The target was an HTH arsR-type domain from an archaeal protein, possibly one domain of a longer chain. Proteins of this family are typically DNA-binding regulators of transcription.

Target sequence: MAIIGSAKKELLEAIGREPSHGYELSERVGISKSSVYDHLGDLFESDLVKFKKRGRRKVYELTDKGEKLLEALE

The binder was a nanobody, a single antibody domain that makes most of its contacts through three variable loops (CDR1 to CDR3). Residues are numbered sequentially along each chain shown.

Starting binder: EVQLVESGGGLVQPGGSLRLSCVGSGRVISDSAMGWYRQAPGQEPEFLARILKFGLTFYADSVKGRFTISRDLAKSTVYLQMDYLKPEDTAVYYCNAGWIKGEGDAWGQGTQVTVSS

Structure prediction before any mutation:
Amino acid sequence: MAIIGSAKKELLEAIGREPSHGYELSERVGISKSSVYDHLGDLFESDLVKFKKRGRRKVYELTDKGEKLLEALE
Amino acid sequence: EVQLVESGGGLVQPGGSLRLSCVGSGRVISDSAMGWYRQAPGQEPEFLARILKFGLTFYADSVKGRFTISRDLAKSTVYLQMDYLKPEDTAVYYCNAGWIKGEGDAWGQGTQVTVSS
């Protein structure tokens, strides 16, 4: 089981609760916008989140792997 | 084409219970994250509960402990059990398949819940 930092875990929880734009996640989790985008990049590369474009915005959601990891951490 | 149909709304006394149902077409219930939202007149839609593809659930703080989301895959149905209802719970309740409210995902037409003595 990979160890995940609290910021990344909070982001996974926030995304699981409601798929979100990066800027919304910054406010919901209380982390700077630049840090959120760095974490989202790491989560994306680890196949824990994915995104869809809705208009000009990216909306992040959990992958199947992301949901299973979050379930194991709960 | 995804179709979602809510039912089970109605008039109920404070402290009462209702169970809402959302029947989904095809495999939408098994293949999607499913959610419940509500909207009172003049208010923004409020997230209530979500059940993810593998069964992980989330609840808004305002309803945690009173509302329970569940599903029956054989009946292609998602449920919202609502207990200890309060007048503040009066709203139109919507089922959602997908990710973000109001954008491109499937929504039902809603079912009215009225909590009044």

Every structure and every effect on binding described here was computed; nothing was measured.

The modelled site combined a helical face of the target, a neighbouring strand region and the short turn at Glu18 and Pro19. It was rich in charge: Glu61, Asp64, Glu67 and Glu71 were acidic, while Arg17, Lys52, Arg54 and Lys68 were basic. Leu62, Leu70 and Pro19 offered small nonpolar patches. In the starting model, CDR2 of the binder supplied most of the contacts. Its Arg50 hydrogen-bonded to the backbone of target Arg17, its Lys53 formed a salt bridge with target Asp64, and the backbones of Lys53, Phe54 and Gly55 hydrogen-bonded to target Glu67. From CDR3, Trp99 packed against target Pro19, Lys52 and Glu61, and Asp105 paired with target Arg54.

## Step 1: positions 54, 100 and 103

Three replacements were made in the starting binder: phenylalanine 54 to tyrosine in CDR2, and isoleucine 100 to glycine and glutamate 103 to aspartate in CDR3. Phe54 lay against target Asp64, Glu67 and Lys68; the other two had no steady contact. Binding to the target was examined for this variant, and the predicted result was near parity with the running best, which was kept. Tyr54 held the old packing and added a hydrogen bond to target Asp64, but the salt bridge between binder Asp105 and target Arg54 disappeared. These gains and losses may have offset one another.

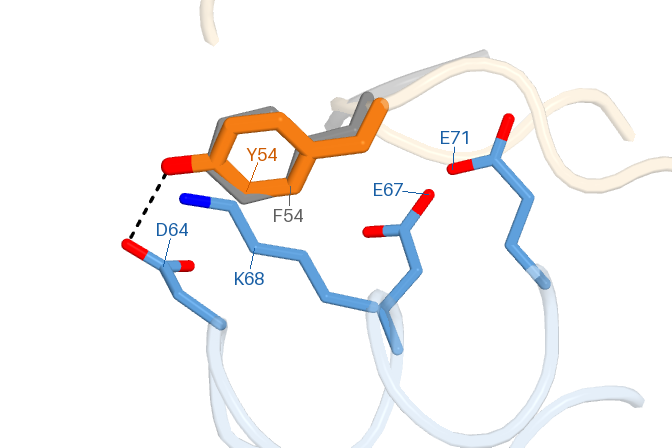
Tyrosine in place of phenylalanine 54 (orange, with the old side chain in gray) beside target residues Asp64, Glu67, Lys68 and Glu71 (blue). Only one of the repeated predictions is pictured each time, with dashes for its possible hydrogen bonds; only those that persist from model to model count as bonds in the text.

## Step 2: positions 52, 56 and 59

Leucine 52 was changed to threonine, leucine 56 to alanine and tyrosine 59 to lysine, all in or beside CDR2. Leu52 had packed on target Glu67, Leu56 on target Leu70, and the backbone of Tyr59 had hydrogen-bonded to target Arg17. Once these replacements were introduced, the predicted interaction weakened greatly, and the running best stood. The model gave no reliable placement, so new contacts could not be read. Loss of nonpolar surface at 52 and 56 may have contributed, but the three changes were not separated.

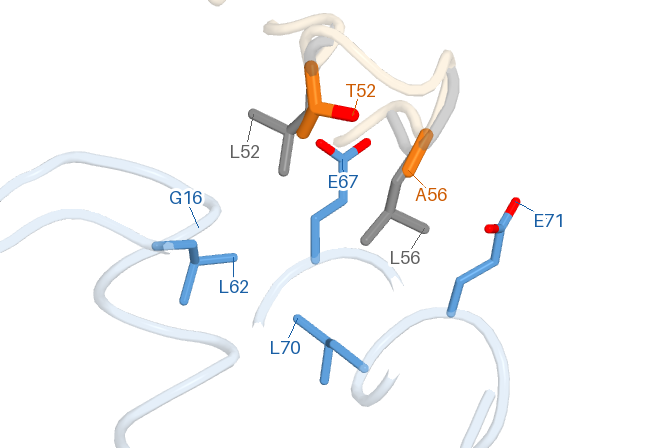
Threonine 52 and alanine 56, laid onto the earlier design's pose, near target Gly16, Leu62, Glu67, Leu70 and Glu71.

## Step 3: positions 54 and 56

Phenylalanine 54 was again changed to tyrosine, this time with leucine 56 to proline. The old residues covered target Asp64, Glu67 and Lys68 (Phe54) and target Leu70 (Leu56). The double variant was predicted to be a far weaker binder than the running best, which was retained. No trustworthy interface was produced. Since Tyr54 had been tolerated in other company, the rigid proline was the likelier source of trouble, though it was not tested alone.

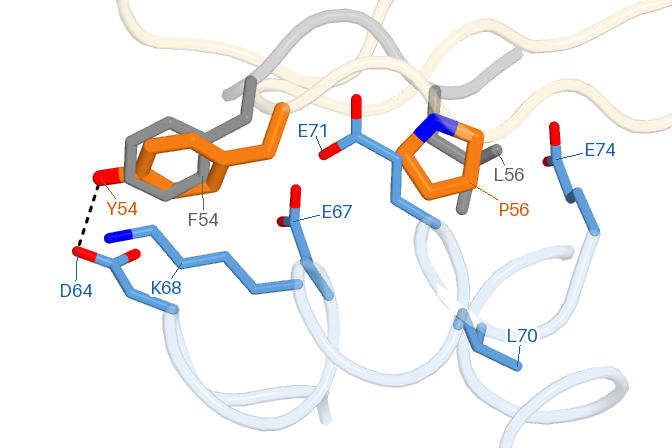
Tyrosine 54 and proline 56 near target Asp64, Glu67, Lys68, Leu70, Glu71 and Glu74.

## Step 4: positions 52, 98 and 99

Leucine 52 was changed to arginine, glycine 98 to tryptophan and tryptophan 99 to phenylalanine. Leu52 had packed on target Glu67, Gly98 had touched nothing steadily, and Trp99 had rested on target Pro19, Lys52 and Glu61. With these replacements engineered in, the target was predicted to find the binder a tighter partner, and the variant became the running best. Arg52 formed a salt bridge with target Glu61, hydrogen-bonded to the backbone of Gly16 and packed on Gly16, Leu62 and Glu67. Trp98 and Phe99 both packed on Pro19, and binder Tyr37 gained a hydrogen bond to target Glu18. A positive charge among acidic residues plausibly helped, but this step could not divide the credit.

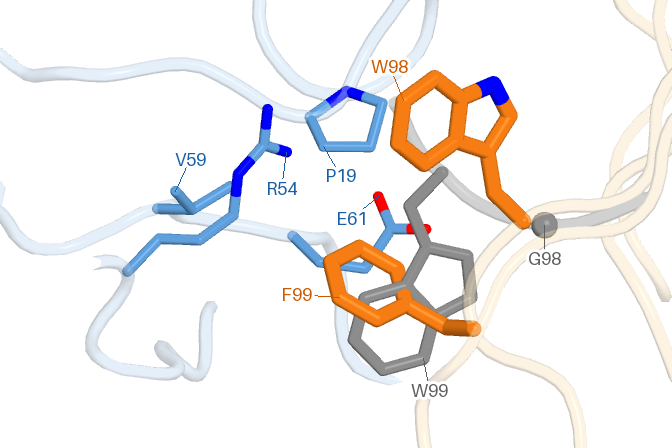
Tryptophan 98 and phenylalanine 99, with the old binder laid onto the new pose, near target Pro19, Arg54, Val59 and Glu61.

## Step 5: position 53

Lysine 53, in CDR2, was changed to asparagine. The lysine had formed a salt bridge with target Asp64, and its backbone had hydrogen-bonded to target Glu67. Binding was examined for this single variant, and the predicted result was a loss relative to the running best, which was kept. Asn53 only grazed Asp64 and Glu67. Asparagine carries no charge, so the missing salt bridge probably accounted for much of the loss.

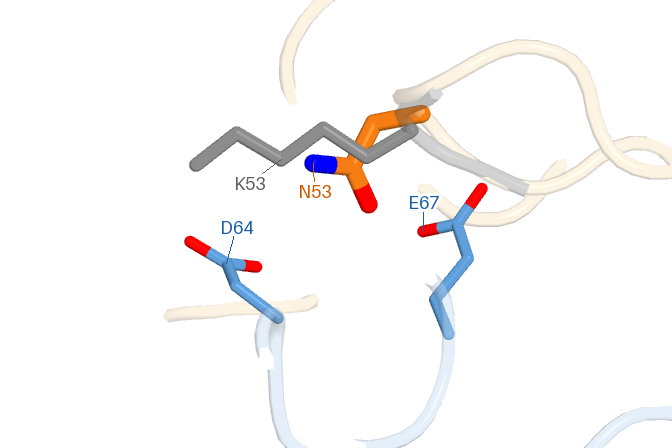
Asparagine in place of lysine 53, beside target Asp64 and Glu67.

## Step 6: positions 50, 53 and 103

Arginine 50 was changed to isoleucine, lysine 53 to arginine and glutamate 103 to tyrosine. Arg50 had hydrogen-bonded to the backbone of target Arg17, Lys53 had paired with target Asp64, and Glu103 had no steady contact. Once these replacements were introduced, the predicted interaction weakened greatly, and the running best was unchanged. The variant's pose was too uncertain to interpret. Isoleucine's side chain cannot hydrogen-bond, which may have mattered, but the combination leaves each share unknown.

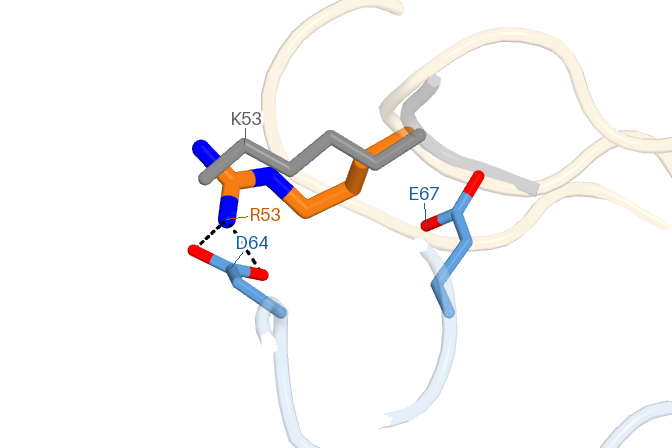
Arginine in place of lysine 53, beside target Asp64 and Glu67.

## Step 7: positions 54, 98 and 102

Phenylalanine 54 was changed to arginine, tryptophan 98 to phenylalanine and glycine 102 to leucine. Phe54 had packed on target Asp64, Glu67 and Lys68, Trp98 on target Pro19, and Gly102 had scarcely met target Lys52. This variant was predicted to be a weaker binder than the running best, which was carried on. Arg54 gained a salt bridge with target Glu71 but lay close to Lys68, while the backbone hydrogen bonds from binder Lys53 and Gly55 to Glu67 were lost. Phe98 reached more of the target than Trp98 had. Like charges at Arg54 and Lys68 may have offset the new pairing.

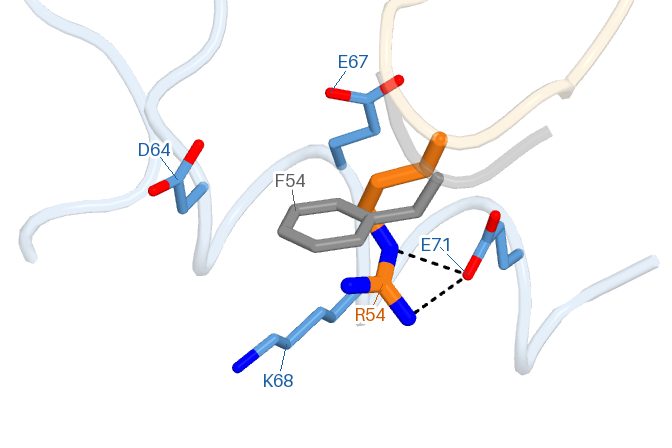
Arginine in place of phenylalanine 54, near target Asp64, Glu67, Lys68 and Glu71.

## Step 8: positions 50 and 54

Arginine 50 was changed to leucine and phenylalanine 54 to arginine. The first had hydrogen-bonded to the backbone of target Arg17; the second had covered target Asp64, Glu67 and Lys68. With both replacements engineered in, the target was predicted to find the binder a much looser partner, and the running best remained. No dependable contacts emerged. Leucine 50 could not replace the side-chain hydrogen bond, a plausible but unisolated cause.

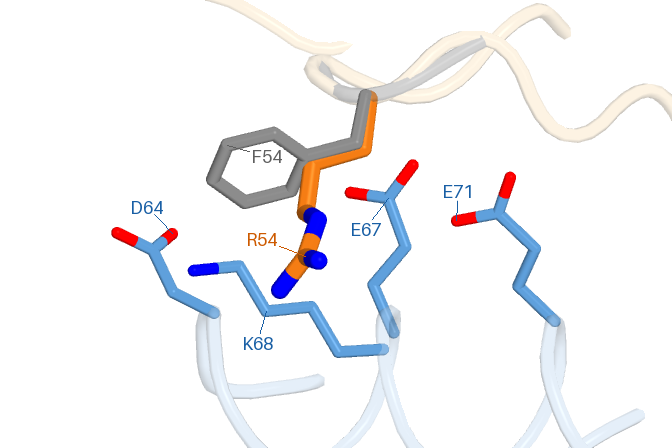
Arginine 54, laid onto the earlier design's pose, near target Asp64, Glu67, Lys68 and Glu71.

## Step 9: position 50

Arginine 50 was changed to lysine, alone. The arginine had hydrogen-bonded to the backbone of target Arg17. Binding was examined for this variant, and the predicted result was a loss relative to the running best, which was kept. Lys50 retained the hydrogen bond and also packed on Arg17, so the listed contacts did not explain the loss.

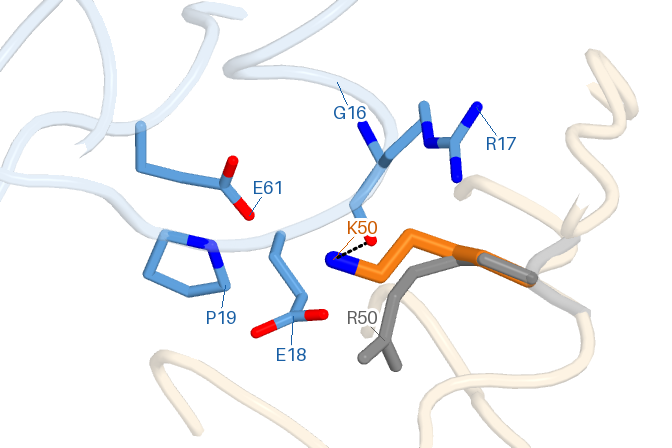
Lysine in place of arginine 50, near target Gly16, Arg17, Glu18, Pro19 and Glu61.

## Step 10: positions 54 and 55

Phenylalanine 54 was changed to histidine and glycine 55 to asparagine. Phe54 had packed on target Asp64, Glu67 and Lys68, and the backbones of both residues had hydrogen-bonded to Glu67. Once these replacements were introduced, the predicted interaction weakened greatly, and the running best stood. The binding mode could not be modelled with confidence. Histidine is smaller and more polar than phenylalanine, and asparagine bulkier than glycine; either change may have disturbed this stretch.

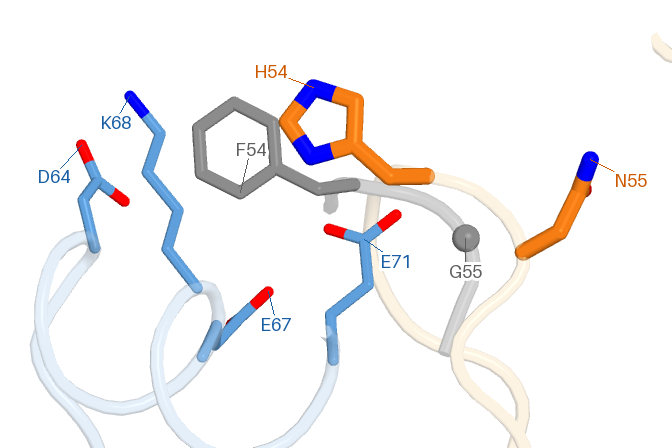
Histidine 54 and asparagine 55 near target Asp64, Glu67, Lys68 and Glu71.

## Step 11: position 52

Arginine 52 was changed to glycine. The arginine had formed a salt bridge with target Glu61, hydrogen-bonded to the backbone of Gly16 and packed on Gly16, Leu62 and Glu67. The variant was predicted to be a far weaker binder than the running best, which was retained. Its interface was left unresolved. Glycine has no side chain with which to replace any of these contacts, the probable reason for the loss.

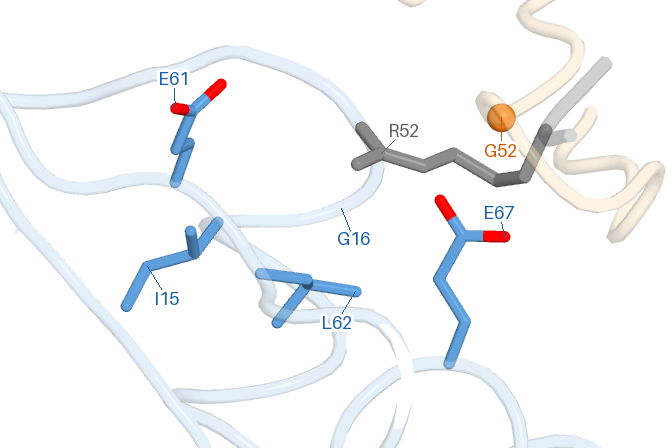
Glycine in place of arginine 52, near target Ile15, Gly16, Glu61, Leu62 and Glu67.

## Step 12: position 57

Threonine 57, in CDR2, was changed to leucine. The threonine had made no steady contact with the target. With this replacement engineered in, the target was predicted to find the binder a tighter partner, and the variant became the running best. Leu57 also made no steady contact, though binder Arg50 now packed on target Arg17. The effect was presumably indirect; the contacts did not reveal how it arose.

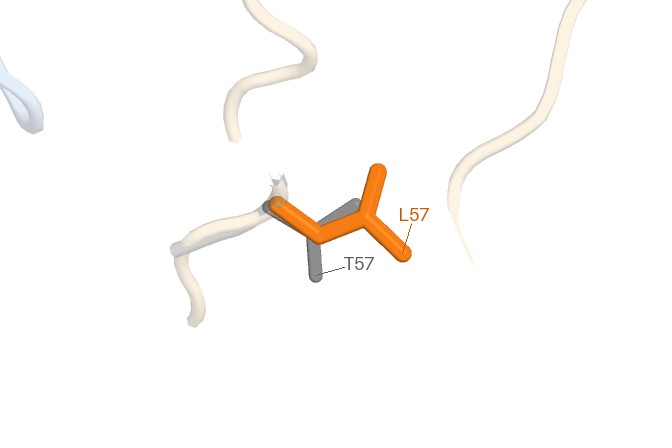
Leucine in place of threonine 57, with no target residue close enough to be drawn.

## Step 13: position 58

Phenylalanine 58, at the end of CDR2, was changed to leucine. The phenylalanine had packed on target Glu13, Gly16 and Arg17. Binding was examined for this variant, and the predicted result was a loss relative to the running best, which was kept. Leu58 still packed on Gly16 and Arg17 but not Glu13, and packing by binder Arg50, Lys53 and Phe99 was also reduced. The smaller, non-aromatic side chain probably filled the site less well.

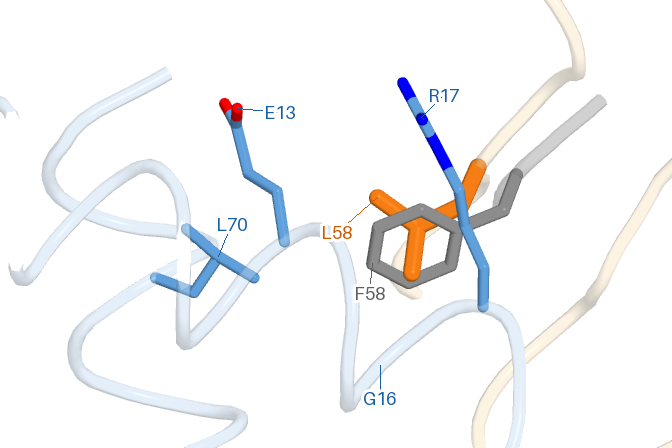
Leucine in place of phenylalanine 58, near target Glu13, Gly16, Arg17 and Leu70.

## Step 14: positions 52, 56 and 58

Arginine 52 was changed to leucine, leucine 56 to serine and phenylalanine 58 to leucine. Arg52 had paired with target Glu61, Leu56 had packed on target Glu67, Leu70 and Glu71, and Phe58 had covered target Glu13, Gly16 and Arg17. Once these replacements were introduced, the predicted interaction weakened greatly, and the running best was unchanged. The resulting pose could not be trusted. Losing the charge at 52 was a likely contributor, given the earlier glycine result, but the other two changes may have added to it.

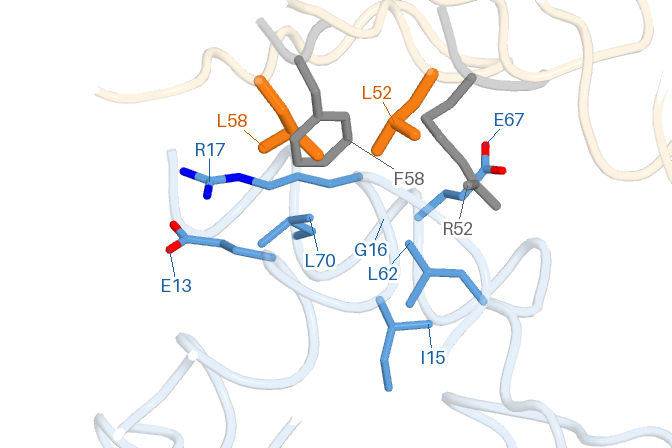
Leucines 52 and 58 near target Glu13, Ile15, Gly16, Arg17, Leu62, Glu67 and Leu70.

## Step 15: position 52

Arginine 52 was changed to valine, alone. The arginine still held its salt bridge with target Glu61 and its hydrogen bond to the backbone of Gly16. The variant was predicted to be a far weaker binder than the running best, which was carried on. No firm contacts could be assigned. Valine is nonpolar and uncharged, so it could supply neither interaction, which probably explains the loss.

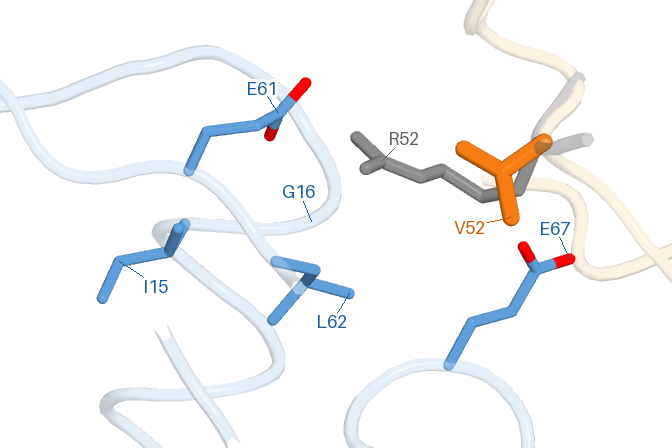
Valine 52, laid onto the earlier design's pose, near target Ile15, Gly16, Glu61, Leu62 and Glu67.

## Step 16: positions 58 and 99

Phenylalanine 58 was changed to lysine and phenylalanine 99 to tryptophan. Phe58 had packed on target Glu13, Gly16 and Arg17, and Phe99 on target Pro19, Phe51, Lys52, Val59 and Glu61. With both replacements engineered in, the target was predicted to find the binder a much looser partner, and the running best remained. The new interface was not defined well enough to read. Lysine gave up the aromatic surface at 58, a plausible cause, but the tryptophan's share was not isolated.

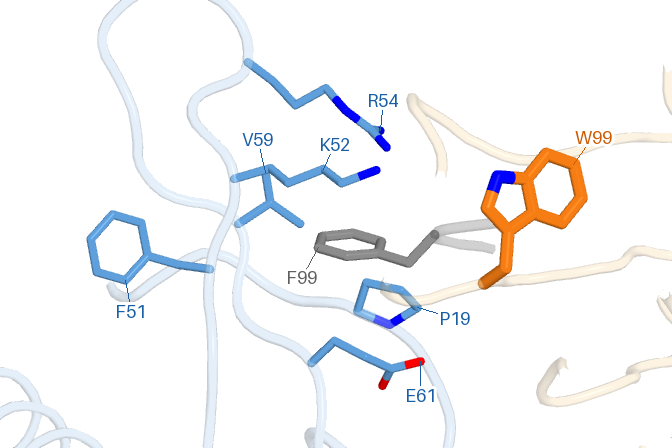
Tryptophan 99, laid onto the earlier design's pose, near target Pro19, Phe51, Lys52, Arg54, Val59 and Glu61.

## Step 17: positions 32 and 103

Serine 32, in CDR1, was changed to asparagine and glutamate 103, in CDR3, to aspartate. Ser32 had no steady contact, and Glu103 had only skimmed target Lys52. Binding was examined for this variant, and the predicted result was a gain over the running best, whose place it took. Neither new residue made a steady contact with the target, so the interface did not explain the gain or show which replacement mattered.

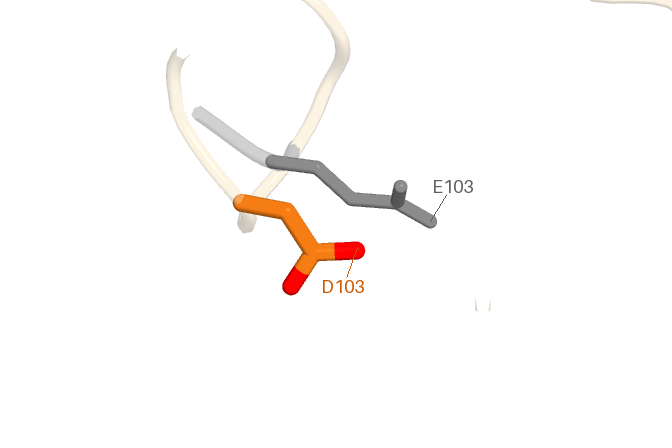
Aspartate in place of glutamate 103, with no target residue close enough to be drawn.

## The final design

The step 17 variant was the overall best, and its binding was predicted to be far stronger than that of the starting binder. It combined Asn32, Arg52, Leu57, Trp98, Phe99 and Asp103.

Final binder: EVQLVESGGGLVQPGGSLRLSCVGSGRVISDNAMGWYRQAPGQEPEFLARIRKFGLLFYADSVKGRFTISRDLAKSTVYLQMDYLKPEDTAVYYCNAWFIKGDGDAWGQGTQVTVSS

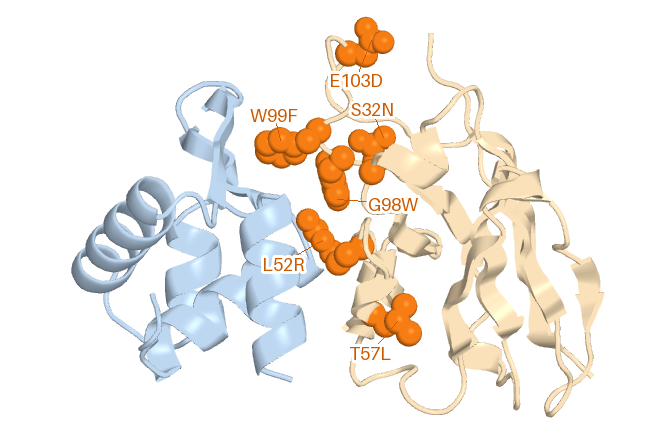
The whole final complex, with the target in pale blue, the binder in pale orange and the side chains that differ from the start as orange spheres.

## What this target wants from a binder

The predictions favored a CDR2 that set positive charge against the target's acidic residues. Position 52 carried the clearest lesson: arginine reached Glu61 and the backbone of Gly16, and glycine or valine alone cost a great deal. Lysine suited position 53, opposite Asp64, and uncharged asparagine was worse; arginine there was tried only in company. Arginine was favored at position 50, where even lysine was worse, for reasons the contacts did not show.

Aromatic side chains were favored at two further positions. Phenylalanine at 58 outperformed leucine against Glu13, Gly16 and Arg17. At 54, phenylalanine served well and tyrosine was tolerated in one combination, while variants carrying arginine or histidine did worse, always alongside other changes. Gly55 and Leu56 were best left alone, although neither was tested singly.

In CDR3, Trp98 and Phe99 provided aromatic packing around Pro19, but their separate value remained unproven. Asp105 faced Arg54 with a fitting opposite charge, yet it was never varied, and its salt bridge vanished in step 1 without a clear penalty. The gains that came with Leu57, and with Asn32 and Asp103 together, were a reminder that residues without steady target contact can still matter in the predictions.

The predictions therefore advised against removing charge at 52 or 53, trimming the aromatic surface at 58, or altering several CDR2 contact residues at once.